Antibody Fv variants against a nuclear transport factor 2 family protein

The Fv covers one face of a helix and the loop preceding it on a nuclear transport factor 2 family protein from a Deltaproteobacteria bacterium. All structures and all effects of sequence changes are computed, not measured.

Target sequence: MSAHEELKRATDQILAAASKGDFGPLVTALDDEVEVFSEDVPYRFDGRESYLAFLQIAAAGAESTTISFHQSSCRAISETTGVINSYHRLAATPKGGGMPRVQCGRTTLVLAKRGSQWKIVSAHFSPLPKE

Starting Fv: VH: QVQLQQSGADLVRPGASVKLSCTASGFTFKIYSMHWVKQRPEQGLEWIGRIHPDDGKTKYAPKFQDKATLTADTSSNTAYLQLSSLTSEDTAVYYCGRNNFLDSWGQGTTLTVSS VL: DIVMTQSQKLMSTSVGDRVSITCKASQIIGYKLAWYQQKPGQSPKPLIYLASKRFTGVPDRFTGSGSGTDFTLTINNVQSDDLADYFCLQVDSFPFTFGAGTKLELK

Modelled complex:
Amino acid sequence: MSAHEELKRATDQILAAASKGDFGPLVTALDDEVEVFSEDVPYRFDGRESYLAFLQIAAAGAESTTISFHQSSCRAISETTGVINSYHRLAATPKGGGMPRVQCGRTTLVLAKRGSQWKIVSAHFSPLPKE
Amino acid sequence: QVQLQQSGADLVRPGASVKLSCTASGFTFKIYSMHWVKQRPEQGLEWIGRIHPDDGKTKYAPKFQDKATLTADTSSNTAYLQLSSLTSEDTAVYYCGRNNFLDSWGQGTTLTVSS
Amino acid sequence: DIVMTQSQKLMSTSVGDRVSITCKASQIIGYKLAWYQQKPGQSPKPLIYLASKRFTGVPDRFTGSGSGTDFTLTINNVQSDDLADYFCLQVDSFPFTFGAGTKLELK
């Protein structure tokens, strides 16, 4: 299996689970030293521990959260490095019901192969431009 | 509901060791860092350290590095704080907390070290 | 170690007032600061994370602001239930460190 096929398989599993509200594969794929730019804060998160803590708090106010990815491109730049670019749609249903909050944006993931596993080493989430 | 249930109050003699527990429910224990905090009325709040339950890795504040040992048991969803060579300075309330932002706190365990 | 300074140890207020509690870090910590409320005999209650974001269930009258080294917790329309100790925590660097706290009481 080529690096491209491996990368695509690994990322497809992460993205498909997230679309069903299962973020376990994403959490497992985060490298310990991942760097993340989130849509919600102006500062970069340095490390899996810092980013995961933020995600866990942000999810606490929602009954469910899903994120779908659209028009994804998958590029293996080398045998051990790859890049994913997508548009995302995040939907969070508040506790107690009501209308889901929807947030659309752009996602870039950079992955590096660690042993037999593809790990997310950098992620960038940005909102769509406002009019 | 997220809950952190701590062990009951303890009275111990100087020189002994004690092991305090914090049992988690309502969340996936092994993926959250677990933290311990000491509180004394005149000394305020002091962060002791944290543990990652999935791999057992720890970080300690320097003043607690030779005093405290953090462990976790993912089969029972329980984090532990062991304090050694107890002195009167160890008399305090001890809290456990979840993740780096301490978004959930246990009810606290009062430890009294008295001769 | 990063020292977190809350210069006011005690603040007196009245119901309905607006109160601002400050916290200063000894070095730049960005937005990596949280605020907690503690009443006697109780564990701390989370209020604010990342300097300005409210934890779930925290009333809108609690707001956090600031970045870098200077941070403020503002309580609008103070209620009798808000009389407590308030302290900050930096989560930028190990060891994590708390401010000494600010007690809010009635005049």

Numbering is sequential along each chain; binder residues carry a VH or VL label, and unlabelled residues are the target's. Initially, VH lies along the helix at Glu49, Ala53, Gln56 and Ile57. VL meets Phe54 and Ile57 and reaches Asp40, Tyr43 and Phe45 in the loop. Each mutant is made from, and compared with, the best design so far, called the parent.

VH F101I/VL T56E gives a much worse predicted binder. In the parent, VH Phe101 of CDR-H3 rests on Ala53 and Ile57, while VL Thr56 only grazes Ala60 and Gly61. The mutant has no reliable pose. Branched isoleucine may cover this hydrophobic patch less well than a flat ring, although the two replacements cannot be separated.

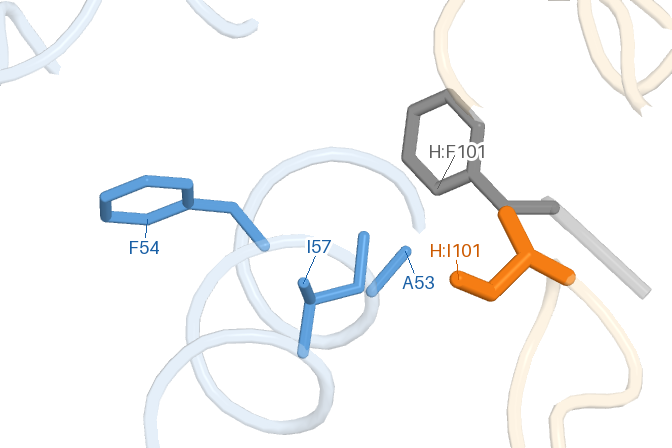
VH F101I beside Ala53, Phe54 and Ile57, with the old side chain gray, the new one orange and target residues blue. These views use one predicted model apiece and draw its polar contacts as dashes; the text counts only contacts that most of the models share.

Against this target, VH Y32K/VH N99Y is modelled as a far worse binder than the parent. VH Tyr32 of CDR-H1 normally lies against Gln56, and VH Asn99 of CDR-H3 against Ala53. The mutant cannot be placed with confidence. Plausibly, lysine gives up a useful aromatic surface, or the new tyrosine is too bulky so close to the helix.

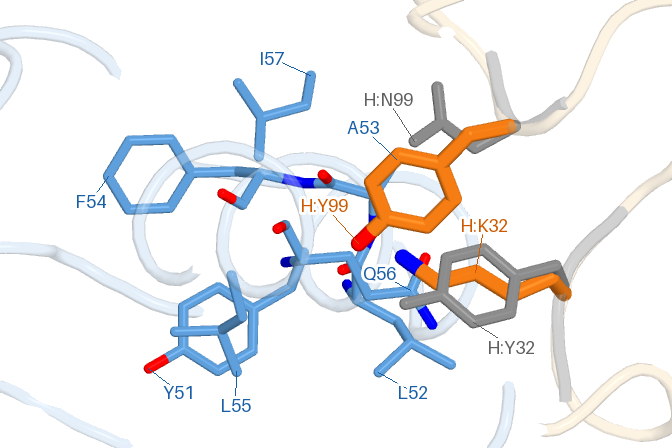
VH Y32K/VH N99Y laid onto the parent's pose, near Ala53, Gln56 and neighbouring helix residues.

VL L50E/VL F94M is predicted to bind much more weakly than the parent. VL Leu50 of CDR-L2 sits against Phe45 and Phe54, whereas VL Phe94 of CDR-L3 hardly reaches Glu49. No dependable complex emerges. The cost of burying a carboxylate against aromatic rings is a likely explanation, though the methionine may contribute.

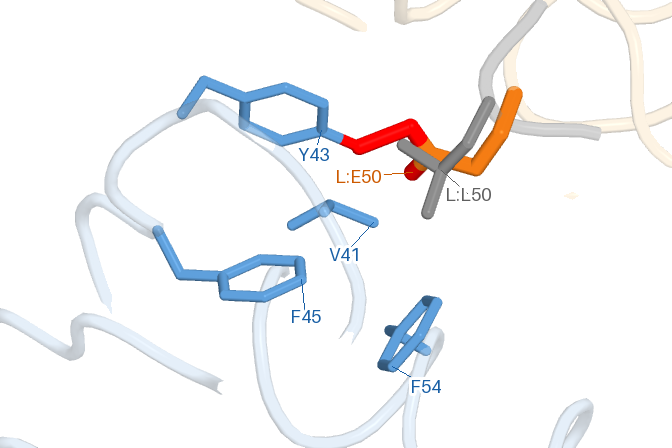
VL L50E with Val41, Tyr43, Phe45 and Phe54.

If the binder acquires VL Y31F/VL L50F, the complex is expected to be less stable. The parent sets VL Tyr31 of CDR-L1 on Tyr43 and VL Leu50 on Phe45 and Phe54; the mutant's contacts are uncertain. One replacement removes a hydroxyl beside the target loop, and the other may crowd a site that accommodates leucine.

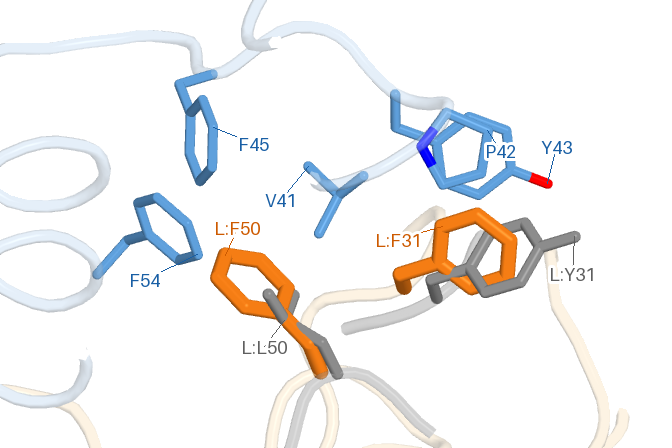
VL Y31F/VL L50F with Pro42, Tyr43, Phe45 and Phe54.

Given VH H52L/VH N100F, the mutant is expected to far surpass the parent in binding, and it becomes the new parent. VH Leu52 of CDR-H2 contacts Glu49, as the histidine does. VH Phe100 of CDR-H3 gives up the asparagine's hydrogen bond to Glu49 and its contact with Ala53, lying instead across Glu49 and Ser50. Elsewhere, VH Asn99 gains a hydrogen bond to Gln56 and VL Lys53 reaches Phe54, while VH Arg50 loses its packing against Glu49 but keeps their salt bridge. Broader nonpolar coverage may outweigh the lost bond, but neither replacement is tested alone.

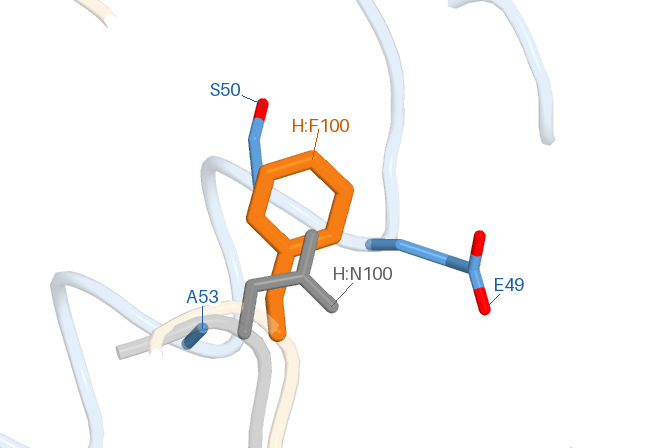
VH N100F with Glu49, Ser50 and Ala53.

VH S33F/VL Y49H yields a much worse binder in the prediction. VH Ser33 merely brushes Glu49, whereas the phenylalanine engages Glu49, Leu52 and Gln56 and bonds to Gln56 through its backbone. VL His49, in the framework, stays on Ile57. The Fv shifts, gaining contacts with Val27, Thr28 and Arg48 but pulling VH Asn99 off Ala53 and Gln56, and VH Phe100 off Ser50. The added bulk may lever CDR-H3 out of place.

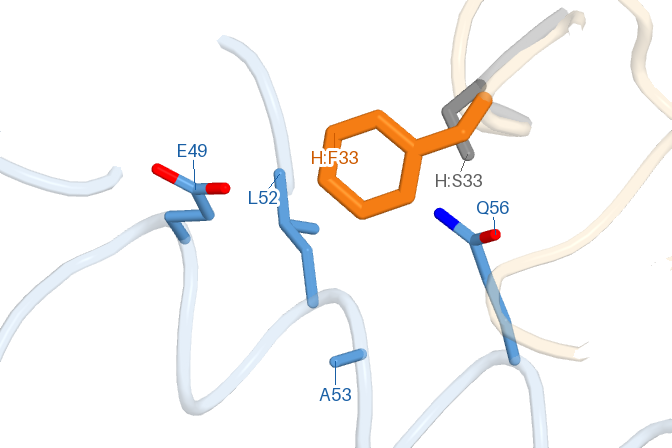
VH S33F with Glu49, Leu52, Ala53 and Gln56, the parent laid onto the mutant's pose.

Toward the target, VH L52Q/VH F101Y is computed to be a worse binder than the parent. VH Gln52 scarcely meets Glu49, while VH Tyr101 keeps Ala53 and Ile57 and adds Phe54. VH Ser33 gains a hydrogen bond to Glu49, but the backbone of VH Ile31 loses its bond to Gln56. Both replacements add polarity, and the hydroxyl may be poorly satisfied in its hydrophobic surroundings.

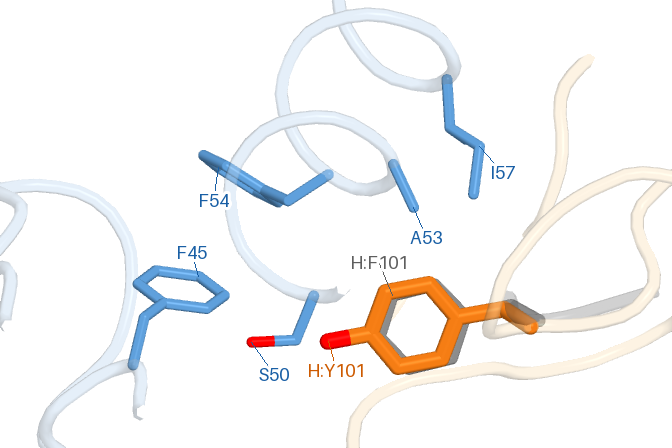
VH F101Y with Phe45, Ala53, Phe54 and Ile57.

VH R50L/VL Y31N is expected to show far weaker binding than the parent. In the parent, VH Arg50 of CDR-H2 pairs with Glu49, and VL Tyr31 lies on Tyr43 and Arg44 while hydrogen bonding to the backbone of Arg44 and Phe45. The mutant's placement is unresolved. Leucine cannot form the salt bridge, and asparagine is probably too short to cover the loop; either loss could matter.

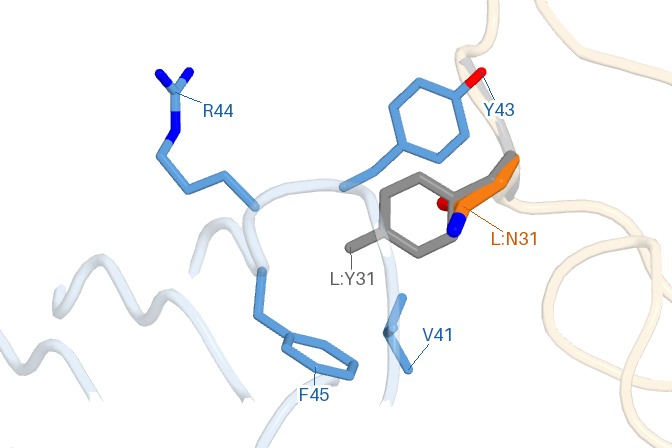
VL Y31N laid onto the parent's pose, with Tyr43, Arg44 and Phe45.

With VH F101R/VL K32Y in the binder, the modelled complex is much less stable. The replacements remove the VH Phe101 ring from Ala53 and Ile57 and the VL Lys32 charge from its salt bridge with Asp46. No trustworthy pose results. A reasonable reading is that charge is added where the target is nonpolar and withdrawn where it is acidic.

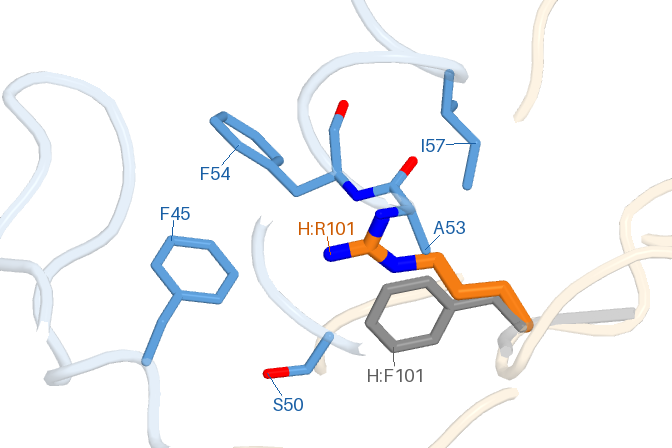
VH F101R laid onto the parent's pose, with Phe45, Ala53, Phe54 and Ile57.

Given VH Y32R/VL Y49F, the mutant is predicted to fall short of the parent in binding. VH Arg32 stays against Gln56 and adds a hydrogen bond, and VL Phe49 contacts Phe54 as well as Ile57. Further contacts form, but the VH Ile31 backbone bond to Gln56 and the VL Lys53 contact with Phe54 disappear. These mixed changes do not clearly explain the decline.

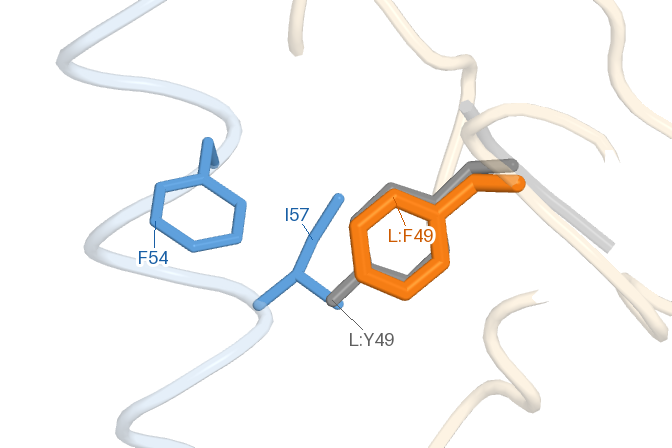
VL Y49F with Phe54 and Ile57.

VH D103E/VL D92K makes a better predicted binder, and both replacements are carried forward. VH Glu103 of CDR-H3 leans on Ile57 as the aspartate does, and VL position 92 in CDR-L3 has no persistent contact before or after. VL Tyr31 gains Pro42 but loses its bond to the Arg44 backbone. The contacts leave the gain unexplained; the longer glutamate, or added positive charge facing an acidic site, might help.

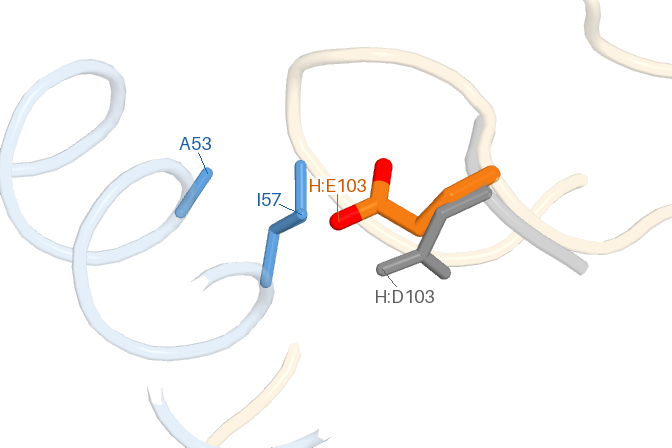
VH D103E with Ala53 and Ile57.

For this target, VH N99S/VL Y49L is modelled as a far poorer binder than the parent. VH Ser99 lacks the asparagine's hydrogen bond to Gln56 and only skims Ala53, while VL Leu49 remains on Ile57. VH Tyr32 gains a bond to Gln56, but VH Ile31 loses its own and VL Lys53 leaves Phe54. The smaller side chains may support the helix less well.

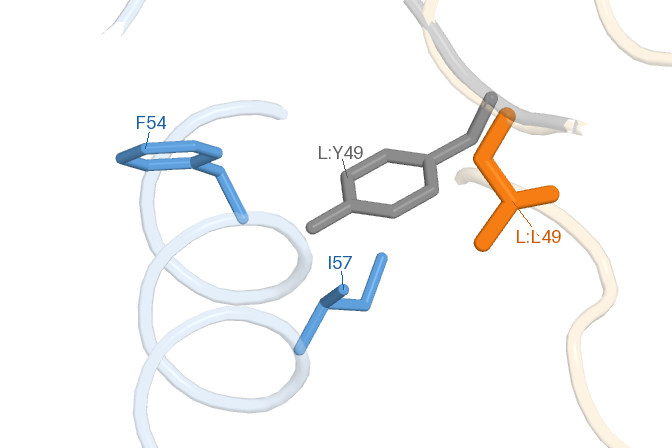
VL Y49L with Phe54 and Ile57.

VH K57S/VL Y31V is predicted to show weaker binding than the parent. VH Lys57 of CDR-H2 has a marginal contact with Asp32 that serine lacks. VL Val31 retains Tyr43 but not Pro42, and the VH Ile31 backbone bond to Gln56 is lost. Valine may be a poorer partner for Tyr43 than a ring, though the lost positive charge could also count.

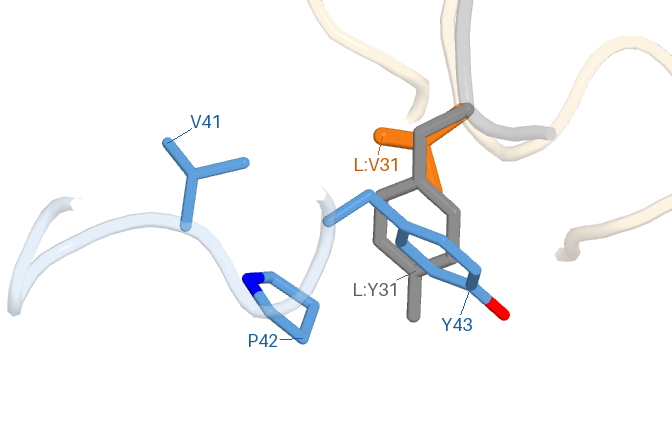
VL Y31V with Val41, Pro42 and Tyr43.

Once the binder acquires VH I31D/VL Y31H, the complex is expected to be more stable, and this mutant becomes the parent. VH Asp31 preserves the backbone bond to Gln56. VL His31 keeps Tyr43 and releases Pro42, VL Lys32 gains a hydrogen bond to the Arg44 backbone, and VH Leu52 comes off Glu49. Valine also releases Pro42, so that contact seems not to decide the outcome. A compact polar ring may suit the loop, although the aspartate could equally be responsible.

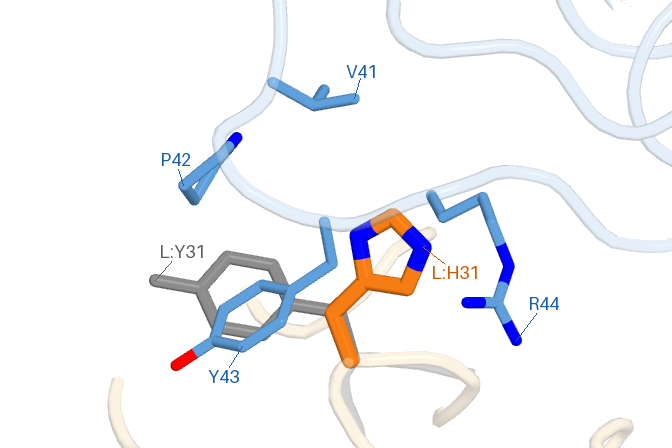
VL Y31H with Val41, Pro42, Tyr43 and Arg44.

Given VH D55N/VL V91L, the mutant is expected to roughly equal the parent in binding, and the parent is retained. Neither position, in CDR-H2 and CDR-L3 respectively, holds a lasting target contact before or after. Conservative changes away from the contact surface appear to matter little here.

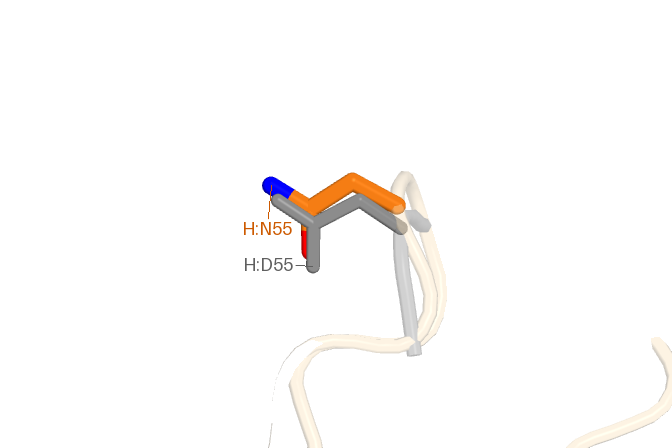
VH D55N, with no target residue close enough to be drawn.

VH Y32N/VH F100A produces a much worse predicted binder. VH Asn32 has only a glancing contact with Gln56, where tyrosine lies against it, and VH Ala100 leaves Glu49 and Ser50 and just reaches Ala53. New hydrogen bonds from VH Ser33 and VH His35 to Glu49 do not compensate. This suggests that one or both aromatic rings are important for covering the helix.

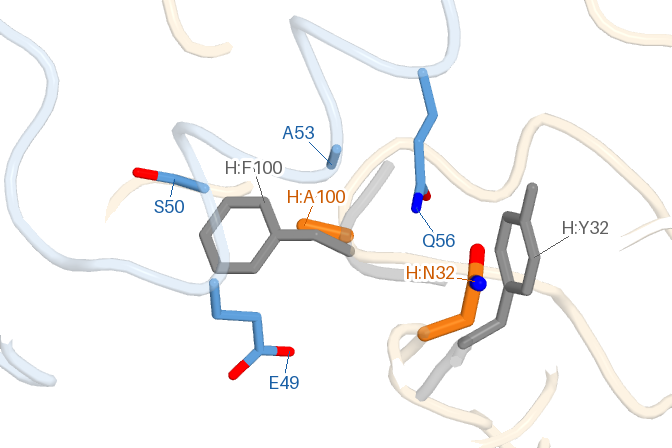
VH Y32N/VH F100A with Glu49, Ser50, Ala53 and Gln56.

The best design overall carries VH I31D/H52L/N100F/D103E and VL Y31H/D92K. It is predicted to bind far better than the starting Fv, and its interface is modelled with confidence.

Final Fv: VH: QVQLQQSGADLVRPGASVKLSCTASGFTFKDYSMHWVKQRPEQGLEWIGRILPDDGKTKYAPKFQDKATLTADTSSNTAYLQLSSLTSEDTAVYYCGRNFFLESWGQGTTLTVSS VL: DIVMTQSQKLMSTSVGDRVSITCKASQIIGHKLAWYQQKPGQSPKPLIYLASKRFTGVPDRFTGSGSGTDFTLTINNVQSDDLADYFCLQVKSFPFTFGAGTKLELK

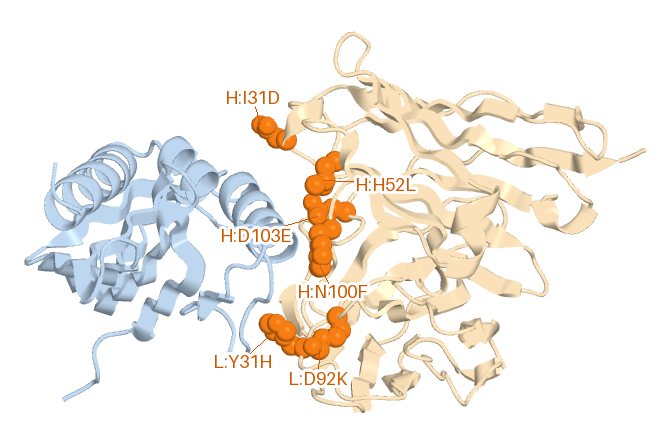
The whole final complex, with the target pale blue, the binder pale orange and side chains that differ from the start as orange spheres.

The predictions favor nonpolar coverage of the helix, bordered by specific polar contacts, although every mutant pairs two replacements and single-position preferences remain inferences. The favored core places VH Phe100 over Glu49 and Ser50, VH Phe101 over Ala53 and Ile57, VL Tyr49 and VH Glu103 against Ile57, and VL Leu50 against Phe45 and Phe54. Gln56 is best met by the ring of VH Tyr32, the amide of VH Asn99 and the backbone of VH position 31. The acidic residues call for positive partners, VH Arg50 for Glu49 and VL Lys32 for Asp46, and Tyr43 for a polar ring such as VL His31.

The predictions disfavor charge at VH 101 or VL 50, large rings at VH 33 or VH 99, and removal of the aromatic side chains or salt bridges. Even close substitutes at VH 101 and VL 49 occur only in mutants with weaker predicted binding. Additional hydrogen bonds are no sure gain, particularly when they come at the expense of existing contacts along the helix.